# Nanobody substitutions against a bacterial winged helix protein

The target is a bacterial winged helix DNA-binding domain-containing protein, or possibly one domain of it.

Target sequence: MKALDGLDPVFEHRARLAIAVLLARHGEISFARFKQQLELTDGNLGAQLRKLEDAGCIALRRDFVERKPVTWYTLTSAGRKALDRHLQALQAVIATAAG

Starting nanobody, numbered sequentially along the chain: QVQLQESGGGLVQAGGSLRLSCAAAGRTSSIFSMGWFRQAPGKEREFVGTMLLLTGTTYYADSVKGRFIISRDNAKNTVYLQMNSLKPEDTAVYYCAASTIYTPRNFAGGYWGQGTQVTVSS

Predicted complex (target, then binder):
Amino acid sequence: MKALDGLDPVFEHRARLAIAVLLARHGEISFARFKQQLELTDGNLGAQLRKLEDAGCIALRRDFVERKPVTWYTLTSAGRKALDRHLQALQAVIATAAG
Amino acid sequence: QVQLQESGGGLVQAGGSLRLSCAAAGRTSSIFSMGWFRQAPGKEREFVGTMLLLTGTTYYADSVKGRFIISRDNAKNTVYLQMNSLKPEDTAVYYCAASTIYTPRNFAGGYWGQGTQVTVSS
């Protein structure tokens, strides 16, 4: 099935896919906001974000909000392209099921 | 289920600019891409450009690359087509389209507006 060739291993983990989709929808999201929206431990969330960063799919910046440190995350251009490719591949798989 | 309404068409001199709008209403959560097609008199409807709504990524026909820009309103279900450096060959009825498929080109079975006329005089 050639549709499977478009699936990206970086998004194989459901949390990494969810992180990428949330960043695409909202632009920039803090670590704390991810905790509110995902059922992950801090350690697991941090590990998934690091895997996305290592793959070049997200970038971070450090800031302060009300004198507290905050890390903000965004999709990179490469991350947006990879997410688009992955979602189009999923759509093609779904289309196969519909006949 | 989804209604599309184009606006902003009209008459413009060659070299000029025009901005089209397309507002989507109804069950808009089912739409994954929006964009523009056009049909000149006596010709087949042709692809102009689209946007994948999740990422904002845009795709254009070669004939309009660099001159036309698709953008959107962050808070609303409205997509725009900024048309610059217009040529008489751009004269057509412009249709807004929306797709329930996450692809940049497959709008078969999607939703279509009634169209807005763009006329570029020499």

All structures and binding changes here are computed predictions, and none has been observed in an experiment.

Step 1. The binder changes T to I at position 55, in its CDR2 loop, and I to T at position 101, in CDR3. T55 hydrogen bonds to the target's D84 and makes a backbone hydrogen bond with R80, while I101 rests against target Q91. With these substitutions, the binder is expected to bind far less tightly, so the starting sequence remains the working design. The variant has no reliable predicted position on the target. Isoleucine lacks threonine's hydroxyl, which may matter beside an aspartate, though either substitution could be responsible.

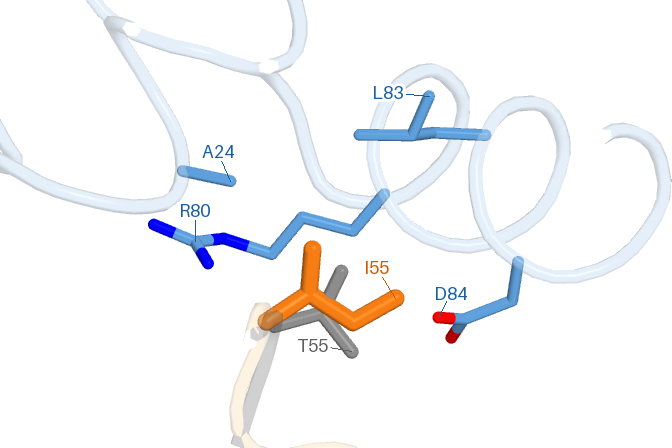
T to I at position 55, overlaid on the earlier pose near target R80, L83 and D84, with the old side chain gray, the new one orange and the target's residues blue. The close-ups each come from a single predicted structure, whose polar contacts are dashed; the description keeps to bonds found in a majority of the models.

Step 2. The binder changes L to I at position 54, T to S at position 57 and P to T at position 104. L54 lies against the target's A24 and R25, T57 hydrogen bonds to D84, and P104 sits against Q88. The substitutions leave the nanobody a stronger binder in the prediction, and all are carried forward. I54 now meets target L87, S57 keeps the bond to D84, and T104 only grazes Q88. The binder's T55 also gains contact with target L83, and its Y59 gains a hydrogen bond to D84. Better hydrophobic packing and fuller bonding of the aspartate could both contribute.

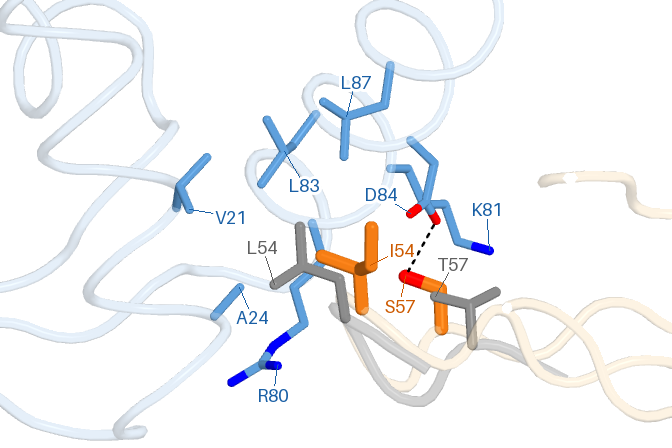
L to I at position 54 and T to S at position 57, with target residues including A24, D84 and L87.

Step 3. The binder changes L to H at position 52 and Y to L at position 102. L52 leans on the target's D84. Y102 hydrogen bonds to D84, presses against it and L87, and makes a backbone hydrogen bond with Q91. Versus the working design, this variant is probably the weaker binder, and it is dropped. H52 forms a hydrogen bond to target D84, but L102 cannot, and binder S57 loses its own. L102 still meets the target's L87, Q88 and Q91. The histidine's new bond apparently does not repay what is lost around it.

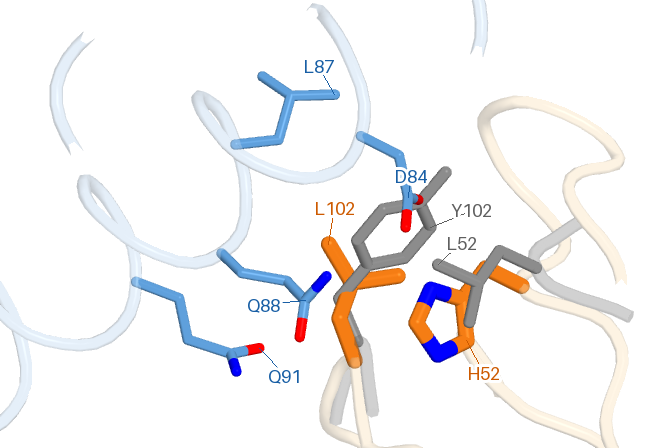
Y to L at position 102 and L to H at position 52, beside target D84, L87, Q88 and Q91.

Step 4. The binder changes T to R at position 55, S to G at position 57 and Y to H at position 59. Each old residue hydrogen bonds to the target's D84, and T55 also nestles against R80 and L83. With this set, the binder is expected to bind much less tightly, and no dependable complex emerges. Arginine might seem a natural partner for aspartate, but it may be too long for this spot, and the set strips hydroxyls from across the loop.

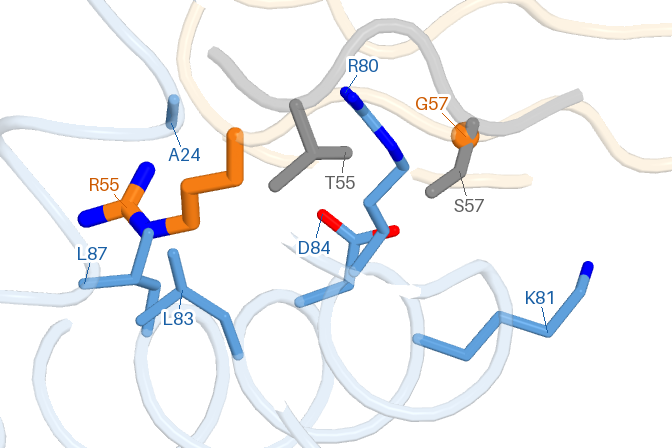
T to R at position 55 and S to G at position 57, overlaid on the earlier pose near target R80, L83 and D84.

Step 5. The binder changes L to P at position 52, T to V at position 55 and Y to R at position 102. All the old residues touch the target's D84, with T55 and Y102 hydrogen bonding to it. The changes leave a far weaker predicted binder, whose placement is uncertain. Valine copies threonine's shape without its hydroxyl, and proline could distort the strand leading into CDR2, but their effects cannot be separated from the arginine's.

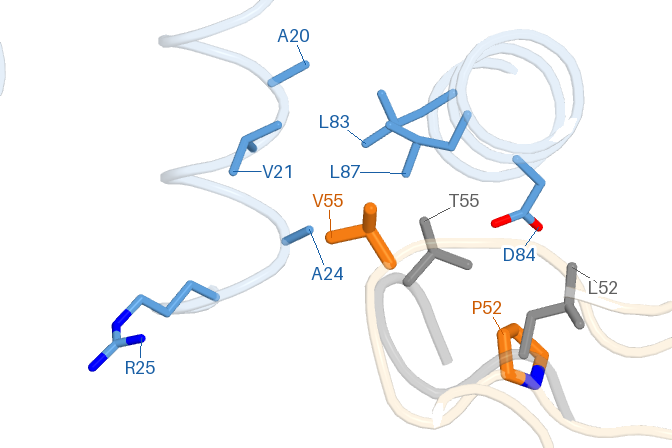
T to V at position 55 and L to P at position 52, overlaid on the earlier pose near target A24, L83, D84 and L87.

Step 6. The binder changes Y to S at position 59 and Y to F at position 102. Both tyrosines hydrogen bond to the target's D84, and Y102 also lies against L87. Versus the working design, this variant is probably much the weaker binder. It cannot be placed with confidence. Serine keeps a hydroxyl but loses reach, while phenylalanine keeps the ring but loses the hydroxyl, so plausibly neither can bond to the aspartate.

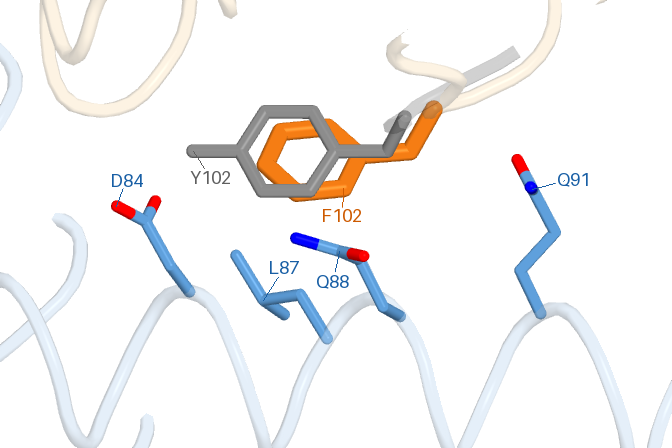
Y to F at position 102, with target D84, L87, Q88 and Q91.

Step 7. The binder changes L to V at position 52 and S to Y at position 57. L52 rests on the target's D84, and S57 hydrogen bonds to it. With this pair, the binder is expected to bind far less tightly, and its pose is unresolved. Tyrosine carries its hydroxyl much farther from the backbone than serine does, so it may overshoot the aspartate, while valine may fall short of leucine's contact.

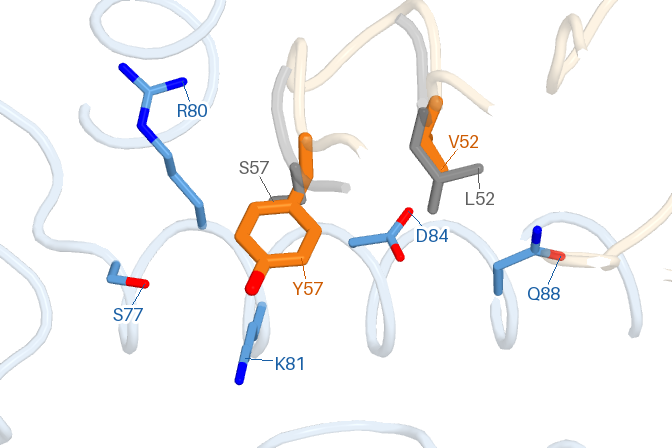
S to Y at position 57 and L to V at position 52, near target R80, K81, D84 and Q88.

Step 8. The binder changes S to L at position 57 and I to V at position 101. S57 hydrogen bonds to the target's D84, while I101 now only brushes Q91. The pair leaves the nanobody a much weaker binder in the prediction, and it is set aside. L57 lies against target R80, K81 and D84, and V101 against Q91, while binder T55 loses its packing with R80. Putting a greasy side chain among charged residues, in place of a hydrogen bond, probably costs more than the added contact returns.

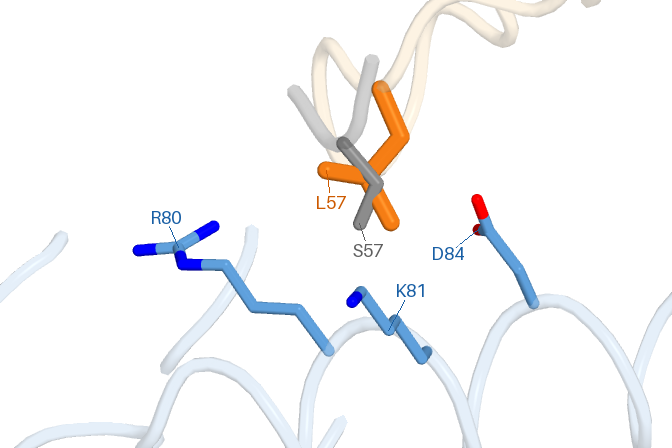
S to L at position 57, beside target R80, K81 and D84.

Step 9. The binder changes T to H at position 55 and I to Y at position 101. T55 fits against the target's R80, L83 and D84, hydrogen bonding to D84, and I101 lightly touches Q91. Versus the working design, this variant is probably the weaker binder by a wide margin, with no trustworthy pose. Histidine can donate a hydrogen bond, but its ring may not fit where threonine does. The bulkier tyrosine could also be at fault.

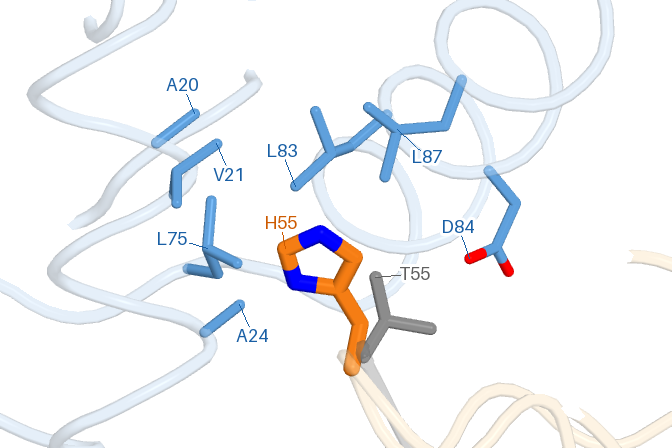
T to H at position 55, overlaid on the earlier pose near target A24, L83, D84 and L87.

Step 10. The binder changes S to V at position 57 and Y to R at position 59. Both old residues hydrogen bond to the target's D84. With these substitutions, the binder is expected to bind much less tightly, and the prediction settles on no clear arrangement. Valine's side chain cannot hydrogen bond, and arginine may be repelled by the target's nearby R80 and K81.

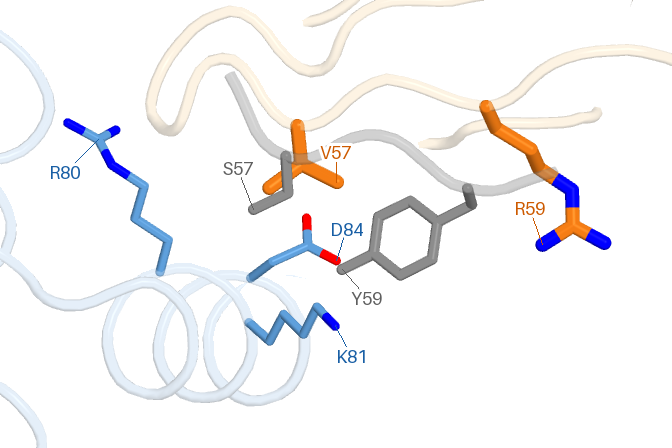
S to V at position 57 and Y to R at position 59, near target R80, K81 and D84.

Step 11. The binder changes S to Q at position 57, Y to D at position 59 and T to Y at position 103. S57 and Y59 hydrogen bond to the target's D84, while T103 has no lasting target contact. The set leaves a far weaker predicted binder that cannot be reliably positioned. One likely problem is that aspartate puts a negative charge where target D84 had a hydrogen bond donor.

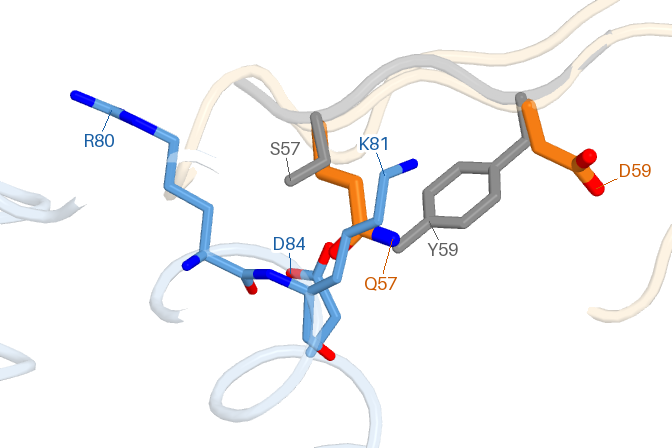
S to Q at position 57 and Y to D at position 59, overlaid on the earlier pose near target R80, K81 and D84.

Step 12. The binder changes I to K at position 54 and Y to R at position 102. Both old residues lie against the target's L87, and Y102 also hydrogen bonds to D84. Versus the working design, this variant is probably a much weaker binder, and how it would sit is unclear. Charged side chains likely make poor neighbors for the leucine, even if arginine could pair with the aspartate.

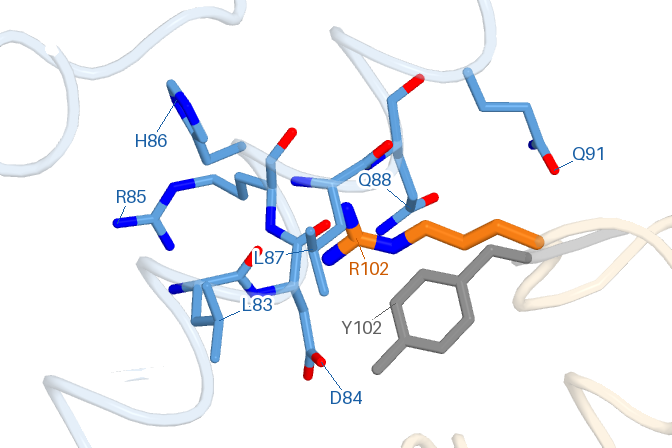
Y to R at position 102, overlaid on the earlier pose near target D84, L87, Q88 and Q91.

Step 13. The binder changes T to W at position 55, S to Y at position 57 and Y to I at position 102. Each old residue hydrogen bonds to the target's D84. With this set, the binder is expected to bind far less tightly, and no convincing complex forms. Large rings probably crowd CDR2 against the target helix, while isoleucine offers the aspartate no donor.

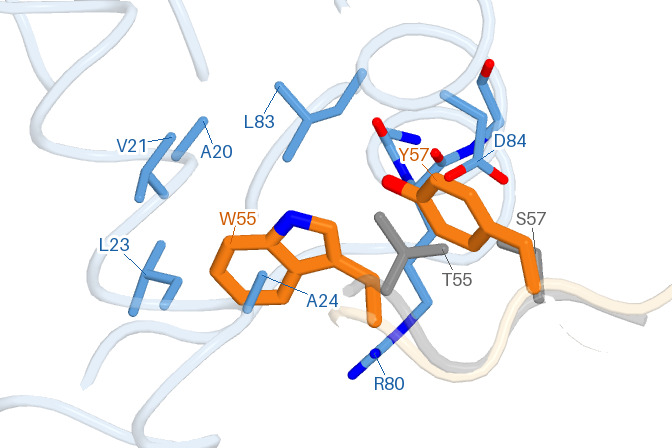
T to W at position 55 and S to Y at position 57, overlaid on the earlier pose near target A24, R80, L83 and D84.

Step 14. The binder changes T to P at position 55 and Y to H at position 102. Both old residues hydrogen bond to the target's D84, and T55 also has a backbone bond with R80. The pair leaves a much weaker predicted binder with no settled pose. Proline has neither a hydroxyl nor a backbone NH, and histidine may be too short to stand in for tyrosine.

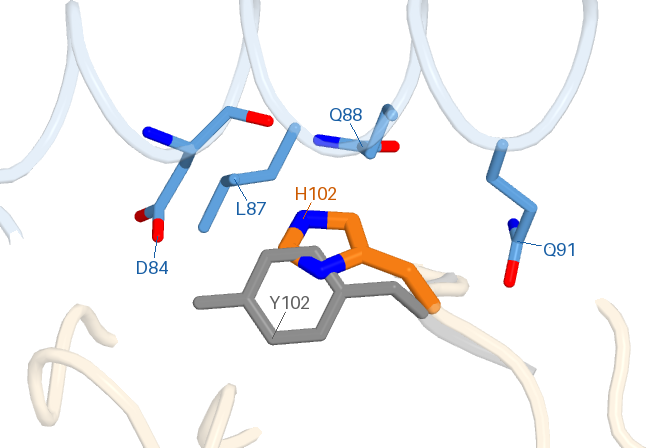
Y to H at position 102, overlaid on the earlier pose beside target D84, L87, Q88 and Q91.

Step 15. The binder changes T to V at position 103 and G to A at position 110. Neither of these CDR3 residues is in steady contact with the target. Versus the working design, this variant is probably the stronger binder, and it takes over. V103 skims the target's Q88 and Q91, while A110 makes no stable contact. Target Q88 gains a backbone hydrogen bond with binder Y102 and a hydrogen bond with T104. The substitutions may work indirectly, by steadying the loop in a shape that suits the helix.

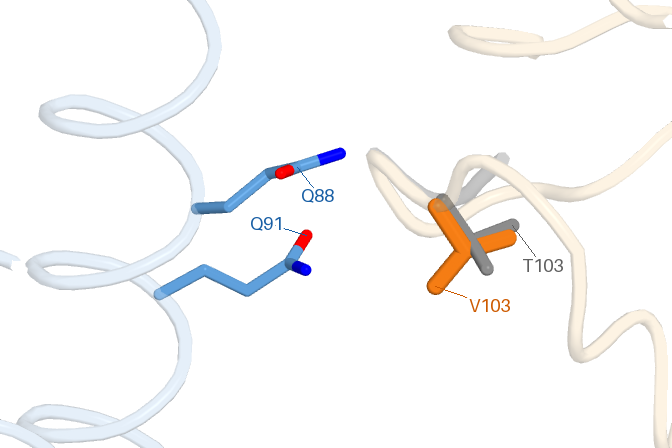
T to V at position 103, near target Q88 and Q91.

Step 16. The binder changes L to N at position 52 and Y to E at position 59. L52 sits against the target's D84, while Y59 hydrogen bonds to D84 and now also leans on K81. With this pair, the binder is expected to bind much less tightly, and its placement is unreliable. Glutamate could attract the lysine, but repulsion from the aspartate and the loss of leucine's packing may outweigh that.

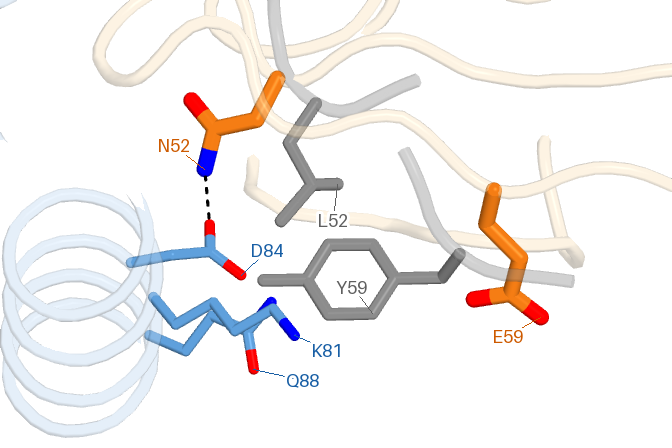
L to N at position 52 and Y to E at position 59, near target K81, D84 and Q88.

Step 17. The binder changes L to N at position 52 and V to Q at position 103. L52 rests against the target's D84, and V103 grazes Q88 and Q91. These substitutions leave a far weaker predicted binder, again without a credible pose. The asparagine shared with step 16 falls under suspicion, perhaps because leucine supports the neighboring side chains, but it is not tested alone.

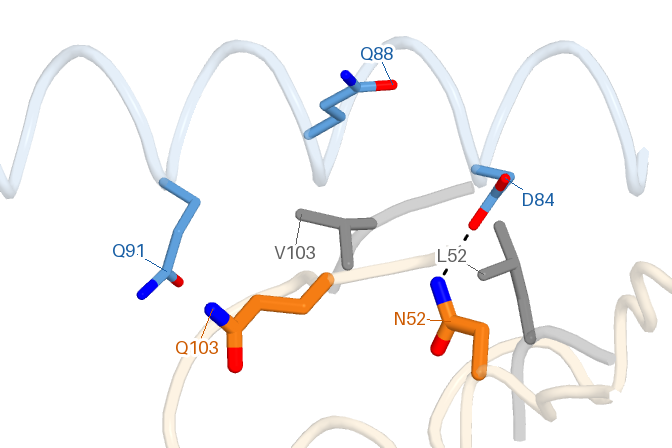
L to N at position 52 and V to Q at position 103, with target D84, Q88 and Q91.

Step 18. The binder changes T to E at position 100 and I to L at position 101. T100 makes no consistent target contact, and I101 only brushes the target's Q91. Versus the working design, this variant is probably the stronger binder, and both substitutions are kept. L101 sits more firmly against target Q91, perhaps because leucine branches farther from the backbone. E100 has no steady partner on the target, so the contacts do not explain any part it plays.

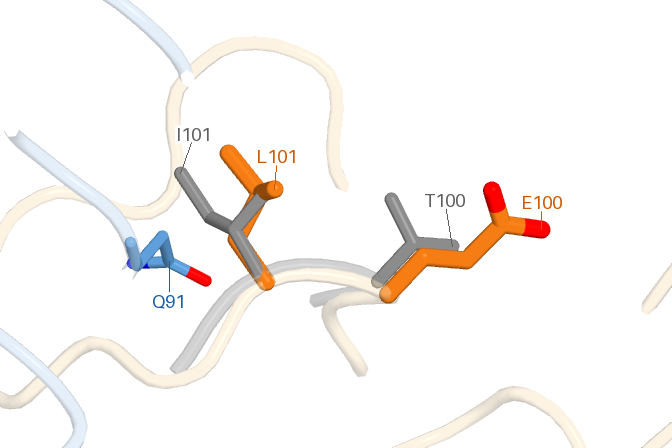
I to L at position 101 and T to E at position 100, near target Q91.

Step 19. The binder changes S to A at position 57 and Y to E at position 59. Both old residues hydrogen bond to the target's D84, and Y59 also touches K81. With this pair, the binder is expected to bind far less tightly, so the working design stands. A57 just reaches target D84, and E59 finds no lasting partner, not even K81. The binder's Y102 and T104 also lose their hydrogen bonds to target Q88, suggesting that a looser hold on the aspartate unsettles CDR3 too.

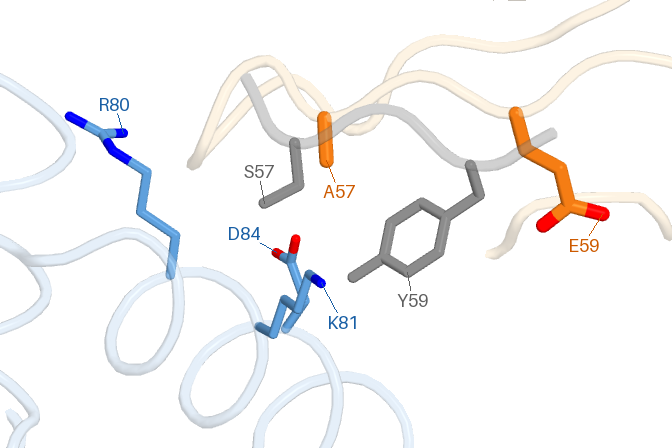
S to A at position 57 and Y to E at position 59, beside target R80, K81 and D84.

The best design overall comes from step 18 and includes the substitutions from steps 2 and 15. It is predicted to bind far better than the starting nanobody, although its modelled interface is only moderately certain.

Final sequence: QVQLQESGGGLVQAGGSLRLSCAAAGRTSSIFSMGWFRQAPGKEREFVGTMLLITGSTYYADSVKGRFIISRDNAKNTVYLQMNSLKPEDTAVYYCAASELYVTRNFAGAYWGQGTQVTVSS

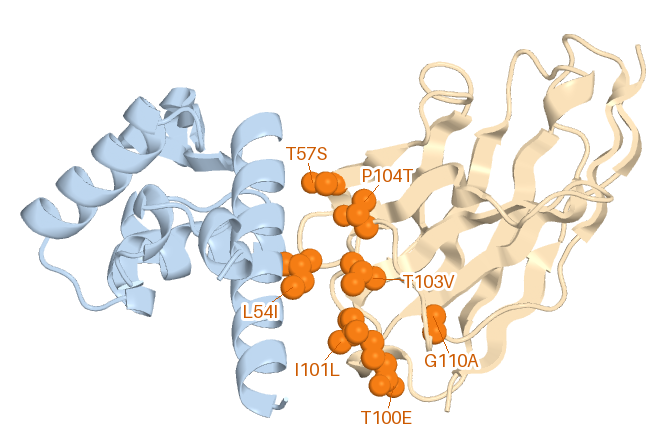
The whole final complex, with the target pale blue, the binder pale orange and the side chains that differ from the start shown as orange spheres.

The predictions favor a binder that surrounds the target's D84 with neutral hydroxyl groups: small ones from T55 and S57, and long-reaching ones from Y59 and Y102. Beside these they favor aliphatic side chains, with binder L52 against target D84, I54 against L87 and L101 against Q91. In CDR3, they favor a loop that lets the binder's Y102 and T104 hydrogen bond to target Q88, as seen with V103 and A110 in place.

Substitutions always came in groups, so these preferences are inferences. Still, the predictions argue against bulky or hydroxyl-free residues at binder positions 55 and 57, a charge at 59, and replacing L52 or Y102. They favor keeping the hydrogen bonds to the target's aspartate intact and making modest changes around them.